The target is DNA polymerase IV from Lactobacillus helveticus, possibly just one domain of it.

Target sequence: MNKQNLLPQNDIHRRIIHLDMDAFYASVETQRNPELKNKALVIGQDPRNNGGHGVVATCNYVARKYGVHSAMPAIKAVKLIPKSELVFVRPDFKKYRSVSAKIHSFMHEITDKVESIALDEAYLDVTHNKLGQNLAVQLAIGLQRRIRTELGLNSSFGVSYNKFLAKMGSEYAKPFGRTVILPYEAKQFLGMQKIEKFPGVGPKTQEQLHEMGIYTGADLQKVADFVLIKKFANCNNKLNTFG

Starting nanobody, numbered sequentially along the chain: DVQLVESGGGLVQAGGSLRVSCAASGRTFNINTYGWFRQAPGKEREFVAAIMVGSGSTYYADSVKGRFTISRDSAKNTVYLQMNSLKPEDTAVYYCAATRGVGLLSANLALLYIYWGQGTQVTVSS

The predicted pose of the binder on its target:
């Protein structure tokens, strides 16, 4: 590693959109049955009918307020959500793939440089685009509006000069949100973020960082400068390279 | 969803002061930024000030720096714009706006704000 390149340096002229659907499977099911809008909706098999088995595929924001999340044991979701509010709906992946294909067709009208991460998530490199728009944020807003108008679904986006910042931007903005992060805003933006929002920070790493008094990107930035003397010459930039 | 209601507009003499308020209600969780914009007759809507909820950081258009102060009362979920040393060119309809995202320098971009109030008229007489 060249010492002069210890700081993250990306092509600051790139324009990357991260587009992320808000609670995708749950939103599609709510379109099918609008009565689900105010229920705590969990996508998955009802464990009360299958011997207590299965996991949450996803859930809507009502369910998330009770602490339910993807990959959680479905029986735990039953314990967390009031019985009168809880609804399970089995996933219909054929439908979800069909809707995702329509979303991707909208993206390809903007650029051929589309990287799909999941049915509900993609990166677009719009540094050059098919629509002649100079502002990446205008392209992102147009896409968000089209998805809502033509498909009735909400999405969030982040716009920045690399994928890492664009993804953090969309996560910061959720739900139905819009974030733009300019190159020289990156350090301050990352400093505001809770440490568990950083890629590679799982529950154990989060706990270890919290025990060290590191709760935010700003805390991490201070500690990284302070700790490098004794710990790791070959690892000294791992936590400081965010994009 | 999110509703924003402005109040406190009115007529004031040049050199005077006025405070406008924006009461936020509904699903205000994860609102990260509140902003004030204004529109004078025959002019484009322009940025006035913004405040970030978490950090309390504030941003101002050059034309109002030193004269206007944006603040927020989290208990009342209300955003204020204190306008001092008012000039006739400050005459406009003042709009409160909110969004769940925004970059630091992008706080001045109206198109990033999702929720908008109805506006309150401020008139500064010479």
């Amino acid at each position: 590693m060249n010492k002069q390149n210890l700081l993250p340096q990306n092509d600051i002229h790139r324009r990357i959109i991260h587009l992320d659907m808000d609670a995708f499977y749950a939103s599609v099911e709510t379109q099918r049955n609008p009565e689900l809008k105010n229920k705590a909706l969990v996508i998955g098999q009802d464990p009360r009918n299958n011997g207590g088995h299965g996991v949450v595929a996803t859930c809507n924001y009502v369910a998330r307020k009770y602490g339910v999340h993807s990959a959680m044991p479905a029986i735990k979701a039953v314990k967390l959500i009031p019985k009168s509010e809880l609804v399970f709906v089995r996933p219909d992946f054929k439908k979800y793939r069909s809707v995702s294909a329509k979303i991707h067709s909208f993206m390809h009208e903007i650029t051929d440089k589309v990287e799909s991460i999941a049915l509900d998530e993609a990166y677009l490199d719009v540094t050059h685009n098919k629509l002649g728009q100079n502002l990446a944020v205008q392209l992102a807003i147009g896409l968000q509006r089209r998805i809502r108008t033509e498909l009735g679904l909400n999405s969030s986006f982040g716009v920045s000069y690399n994928k890492f910042l664009a993804k953090m931007g969309s996560e910061y903005a959720k739900p139905f949100g819009r974030t733009v992060i300019l190159p020289y805003e990156a350090k301050q933006f990352l400093g505001m973020q809770k440490i568990e929002k950083f890629p590679g920070v799982g529950p154990k790493t989060q706990e270890q960082l919290h025990e060290m008094g590191i709760y935010t990107g700003a805390d991490l930035q201070k500690v990284a400068d302070f700790v490098l003397i004794k710990k790791f010459a070959n690892c000294n930039n791992k936590l400081n390279t965010f994009g | 969803d999110v509703q924003l209601v402005e109040s406190g507009g009115g007529l004031v003499q040049a050199g005077g002061s006025l405070r406008v308020s924006c009461a936020a209600s509904g699903r205000t969780f994860n609102i990260n930024t509140y902003g004030w914009f204004r529109q004078a007759p025959g002019k484009e809507r322009e940025f006035v000030a913004a405040i970030m909820v978490g950090s309390g950081s504030t941003y101002y258009a050059d034309s109002v720096k030193g004269r206007f102060t944006i603040s927020r009362d989290s208990a009342k979920n209300t955003v204020y714009l204190q306008m001092n040393s008012l000039k006739p060119e400050d005459t406009a309809v003042y709009y409160c706006a909110a969004t769940r995202g925004v970059g630091l320098l992008s706080a001045n971009l109206a198109l990033l704000y999702i929720y908008w109030g109805q506006g309150t008229q401020v008139t500064v007489s010479s």

All structures and outcomes here come from computation, and no affinity has been measured.

Trial 1. What happens when the binder's CDR2 takes the mutation Y59->D?

Prediction: Binding is reduced relative to the starting design, which remains the reference. Y59 only grazes target Q188, and the shorter, negatively charged aspartate makes no lasting contact at all. Elsewhere, binder L104 loses its backbone hydrogen bond to target E185, and binder L111 comes away from target V137. The tyrosine may help position the binder more than its light contact suggests.

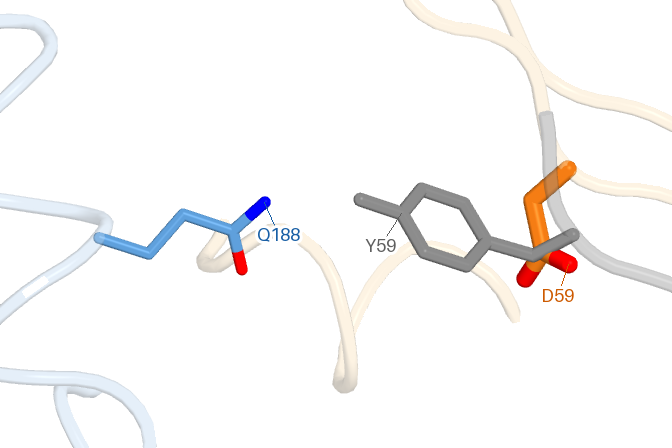
Y59->D beside target Q188, with the old side chain in gray, the new one in orange and target residues in blue. Dashes in these pictures mark polar contacts in a single prediction; only those that persist from model to model count as bonds in the text.

Trial 2. How does the design respond to Y113->R in CDR3?

Prediction: The predicted loss is large, and the reference stays. Y113 makes only glancing contact with target R178, yet with arginine in its place the binder cannot be placed reliably on the target. A positive charge near R178 could be unfavorable, or the aromatic ring could be supporting the binder's own loop. The contacts cannot decide between these ideas.

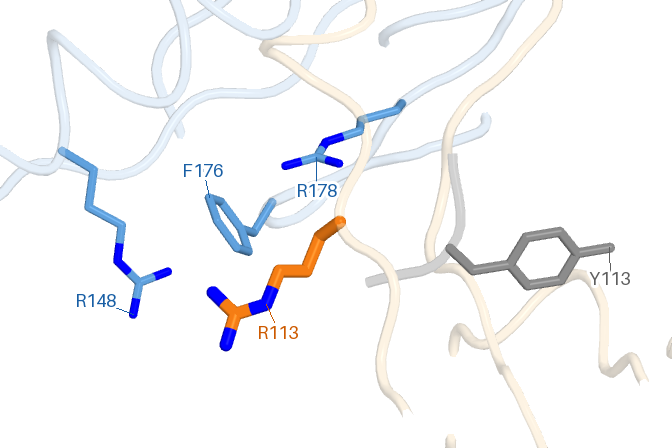
Y113->R, laid onto the reference pose, with target R148, F176 and R178.

Trial 3. What comes of making G101->M and L112->Y together in CDR3?

Prediction: The variant is a far poorer predicted binder and is set aside. In the reference, binder G101 lightly touches target Y172, A173, R178 and T179, while binder L112 rests against target V180. The variant has no dependable pose, so its contacts are unknown. Both mutations add bulk close to the target, which makes crowding plausible, but either could be responsible.

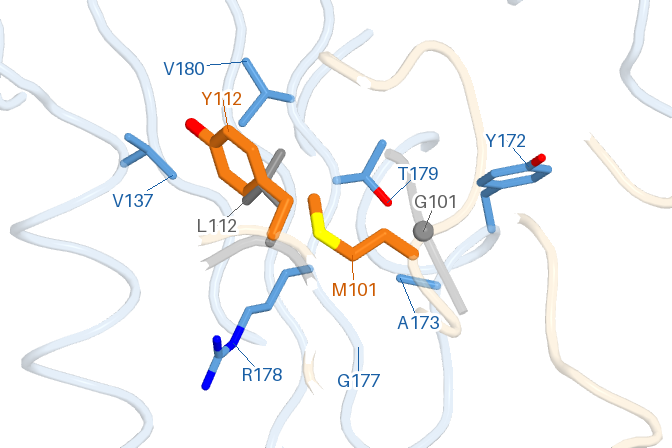
G101->M and L112->Y, laid onto the reference pose, with target V137, Y172, A173 and G177 through V180.

Trial 4. Where do N32->K in CDR1 and R100->N in CDR3 take the design?

Prediction: Binding is improved, and this variant becomes the reference. Binder K32 does what the asparagine did, lying against target Y172 and hydrogen bonding to its backbone. At binder position 100, arginine was pressed against target A173 and P175, whereas asparagine forms a hydrogen bond to the backbone of P175. Binder N30 also settles against P175, and binder S106 gains a backbone hydrogen bond to target E185.

A short polar side chain seems well suited to the exposed backbone of this target loop. Since the mutations arrive together, however, the gain belongs to the pair.

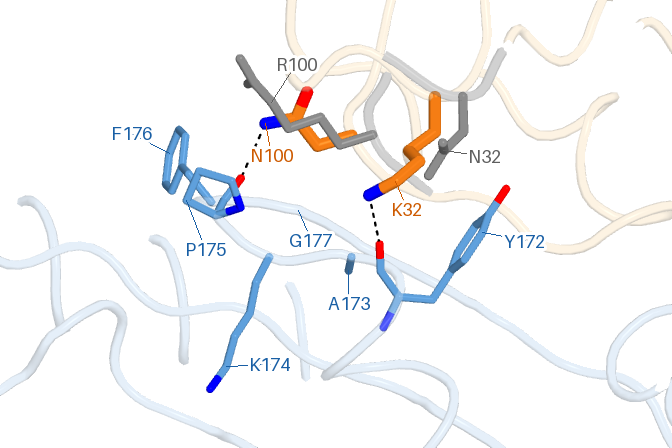
R100->N and N32->K beside the target stretch from Y172 to G177.

Trial 5. With that pair in place, what is the effect of V102->L and L111->Y in CDR3?

Prediction: The variant is inferior by the score, so neither mutation is kept. Binder V102 pairs backbone to backbone with target R178, as neighboring strands do. Leucine loses that hydrogen bond and merely brushes target Y172, R178, T179 and V180. Binder Y111 keeps the leucine's contact with target I141 and its backbone hydrogen bond to R178, and also reaches target V137. Binder M52 loses its packing with target M192, and the bond from binder S106 to target E185 disappears.

Valine branches close to the backbone and favors an extended strand, so replacing it may loosen the pairing. This is an inference, as neither mutation is tested alone.

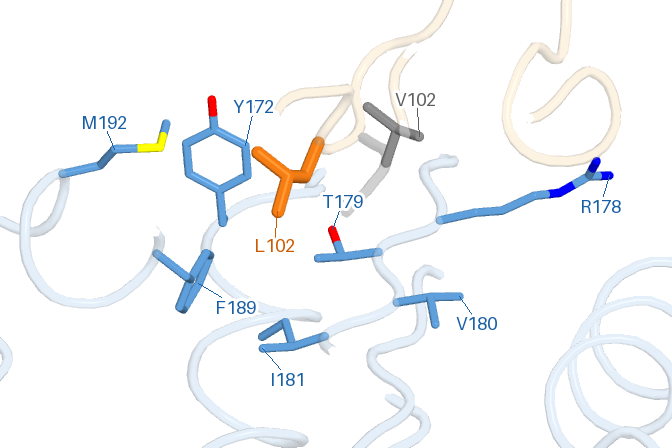
V102->L with target Y172, R178 through I181, F189 and M192.

Trial 6. How does CDR3 fare with G101->E and L112->F?

Prediction: Binding is greatly reduced, and the reference holds. The light contacts of binder G101 and the packing of binder L112 on target V180 give way to a complex with no trustworthy pose. As in trial 3, a long side chain replaces glycine and an aromatic ring replaces leucine. Changing the chemistry at 101 from nonpolar to acidic does not help, which is consistent with a problem of size at one or both positions.

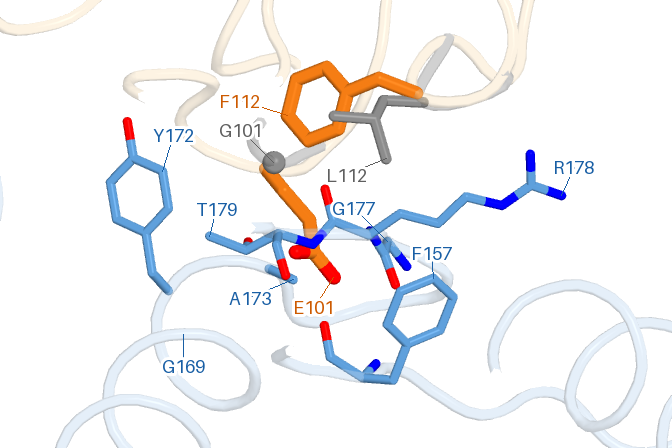
G101->E and L112->F, laid onto the reference pose, with target F157, G169, Y172, A173 and G177 through T179.

Trial 7. What does L104->I do in CDR3?

Prediction: Binding is essentially unchanged, and leucine stays. Both residues lie against target Q188, F189 and M192 and make a backbone hydrogen bond to target E185. Isoleucine has the same volume and a similar nonpolar character, and this helical surface appears indifferent to where the side chain branches.

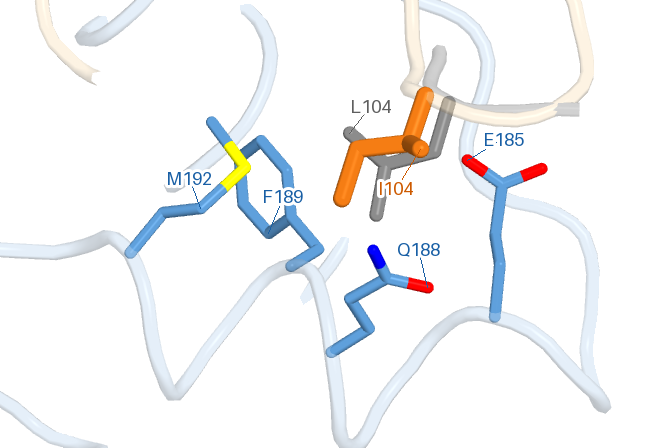
L104->I with target E185, Q188, F189 and M192.

Trial 8. And what about L104->F at the same position?

Prediction: This mutation brings a predicted gain and enters the reference. Binder F104 keeps the contacts with target Q188, F189 and M192, and now packs against target E185 instead of hydrogen bonding to it. Binder L105 loses its packing with E185, and binder S106 its hydrogen bond. In exchange, binder V102 gains backbone hydrogen bonds to target T179 and V180.

Where isoleucine only rearranges the same bulk, phenylalanine offers a broader nonpolar face. It probably covers the patch around target F189 and M192 more fully, and may seat the neighboring strand better.

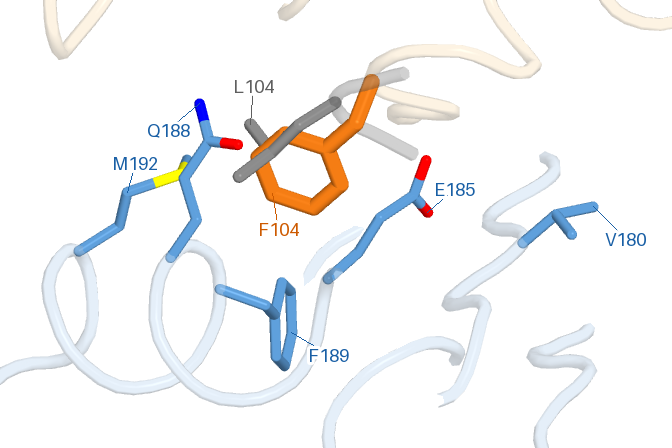
L104->F with target V180, E185, Q188, F189 and M192.

Trial 9. Back in CDR2, what follows from M52->I?

Prediction: The variant is a better predicted binder and takes over as the reference. Binder M52 lies against target M192, which the shorter isoleucine hardly reaches. The only contact gained is elsewhere, between binder L112 and target R178. A less flexible side chain might help the binder settle, but the contacts do not clearly explain the gain.

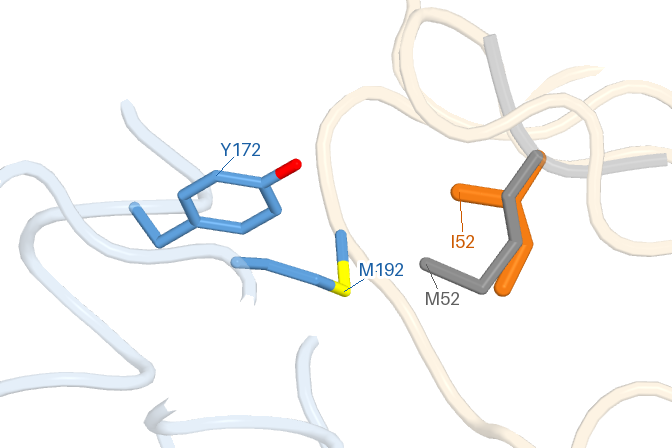
M52->I with target Y172 and M192.

Trial 10. What is the result of pairing L109->T with L111->G in CDR3?

Prediction: There is no appreciable predicted gain or loss, and the reference keeps both leucines. Binder position 109 trades a faint touch on target V137 for one on target Q138. Glycine at 111 gives up the leucine's packing against target Q138 and I141, but retains the backbone hydrogen bond to target R178. Binder L112 picks up contact with V137, perhaps in compensation.

Leucine, tyrosine and glycine all preserve the bond from position 111, which suggests that its backbone matters more than its side chain.

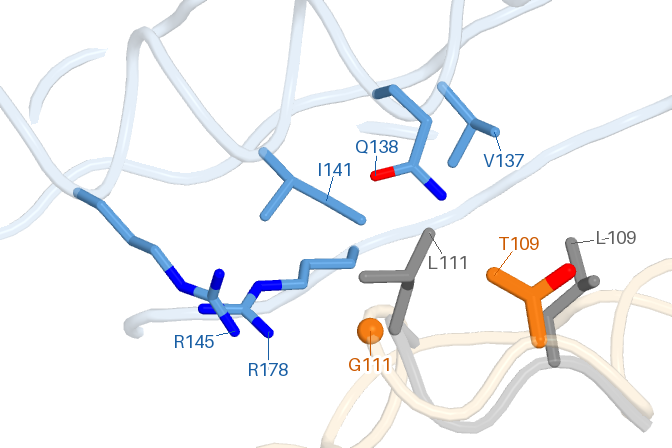
L111->G and L109->T with target V137, Q138, I141, R145 and R178.

Trial 11. What does I114->L mean for the far end of CDR3?

Prediction: The variant is about level with the reference by the score and is not adopted. Leucine lies against target F176 and R178, just as isoleucine does. Either nonpolar shape seems adequate beside the aromatic ring and the arginine's hydrocarbon stem.

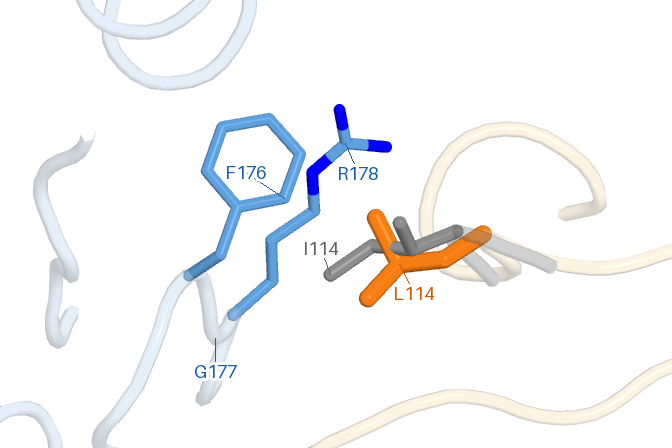
I114->L with target F176, G177 and R178.

Trial 12. What happens with L112->W alone in CDR3?

Prediction: Binding is sharply reduced, so leucine remains. Binder L112 rests on target R178 and V180. Tryptophan keeps those contacts, adds target V137, F157 and T179, and makes a backbone hydrogen bond to R178. Binder N100 also gains a bond to the backbone of target F176. But hydrogen bonds vanish across the interface: binder K32 to target Y172, binder Y59 to target Q188, and binder V102 to target T179.

The large ring appears to win local contact by shifting the rest of the binder. Tyrosine and phenylalanine here also accompany large predicted losses, so aromatic bulk at 112 could account for trials 3 and 6, leaving the role of G101 unresolved.

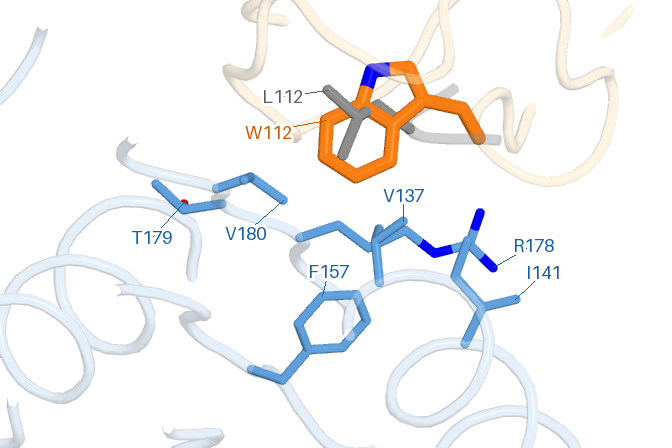
L112->W with target V137, I141, F157, R178, T179 and V180.

Trial 13. How does N30->S in CDR1 compare with the reference?

Prediction: Binding stays much the same, and the mutation is not carried forward. Binder N30 leans on target P175, while the smaller serine only skims it. That packing seems to contribute little.

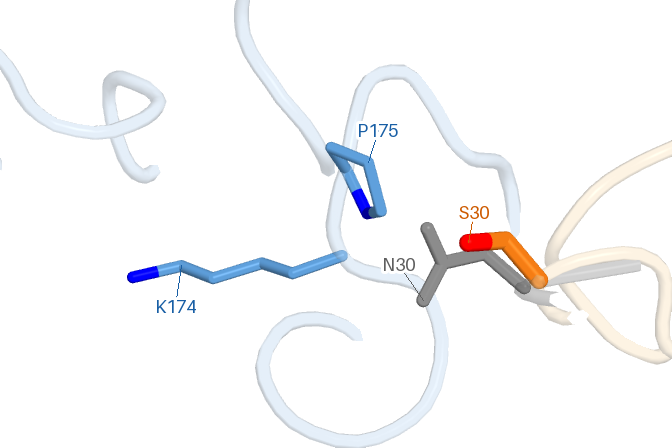
N30->S with target K174 and P175.

Trial 14. What do T99->V and I114->L do together, at opposite ends of CDR3?

Prediction: The pair is superior by the score and joins the reference. Binder T99 hardly touches target R178, but valine, with a methyl in place of the hydroxyl, packs against it. Binder L114 keeps its contact with target F176 and releases R178. Binder K32 and N100 both gain packing on target A173, and N100 adds a hydrogen bond to the backbone of target K174. Lost are the contact of binder N30 with target P175, and the hydrogen bonds from binder K32 to target Y172 and binder V102 to target T179.

Because I114->L alone is neutral on this same reference, the gain probably comes from T99->V, by itself or in concert with L114. Valine plausibly suits the nonpolar stem of R178 better than threonine does.

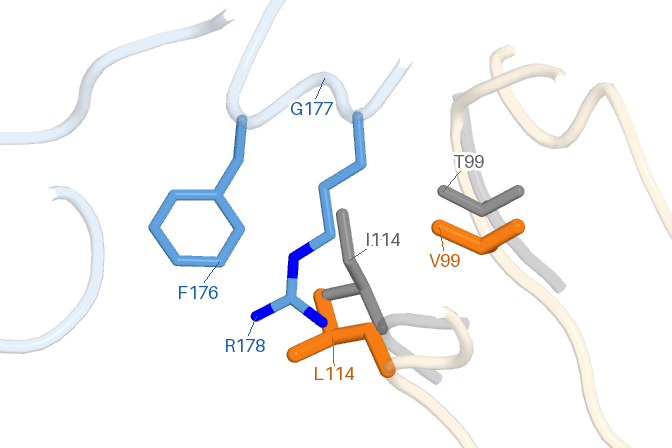
I114->L and T99->V with target F176, G177 and R178.

This variant is the best of the run, with a confidently modelled interface and predicted binding greatly improved over the start. It carries N32->K, M52->I, T99->V, R100->N, L104->F and I114->L.

Final sequence: DVQLVESGGGLVQAGGSLRVSCAASGRTFNIKTYGWFRQAPGKEREFVAAIIVGSGSTYYADSVKGRFTISRDSAKNTVYLQMNSLKPEDTAVYYCAAVNGVGFLSANLALLYLYWGQGTQVTVSS

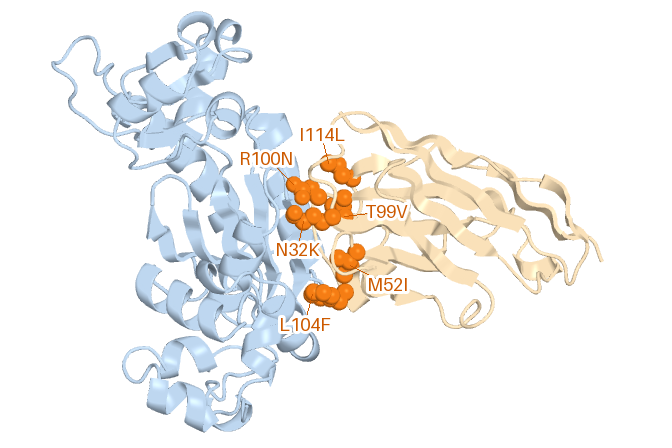
The whole final complex, with the target in pale blue, the binder in pale orange and side chains that differ from the start as orange spheres.

So what does this target want from a binder? The predictions favor a CDR3 that grips the target strand from G177 to V180 through its own backbone. Binder N100, V102, L111 and L112 all make backbone hydrogen bonds to target R178, and V102 also pairs with target V180.

Around that core, they favor an aromatic at binder 104 for the helical patch of target Q188, F189 and M192, with the backbone of binder L105 bonding to target E185. Modest nonpolar side chains suit binder 99 and 112 beside target R178, and binder 114 beside target F176. A short polar residue at 100, introduced together with K32, fits the target loop from A173 to P175. In CDR2, isoleucine is preferred to methionine at 52, and Y59 ends up hydrogen bonded to target Q188. Binder positions 30, 109 and 111 appear more forgiving.

The predictions disfavor aromatic bulk at binder 112, aspartate at 59 and arginine at 113. Keeping G101 and V102 is the cautious choice, although their replacements are seen only in pairs. Extra contact at one position is not favored when it costs hydrogen bonds across the rest of the interface.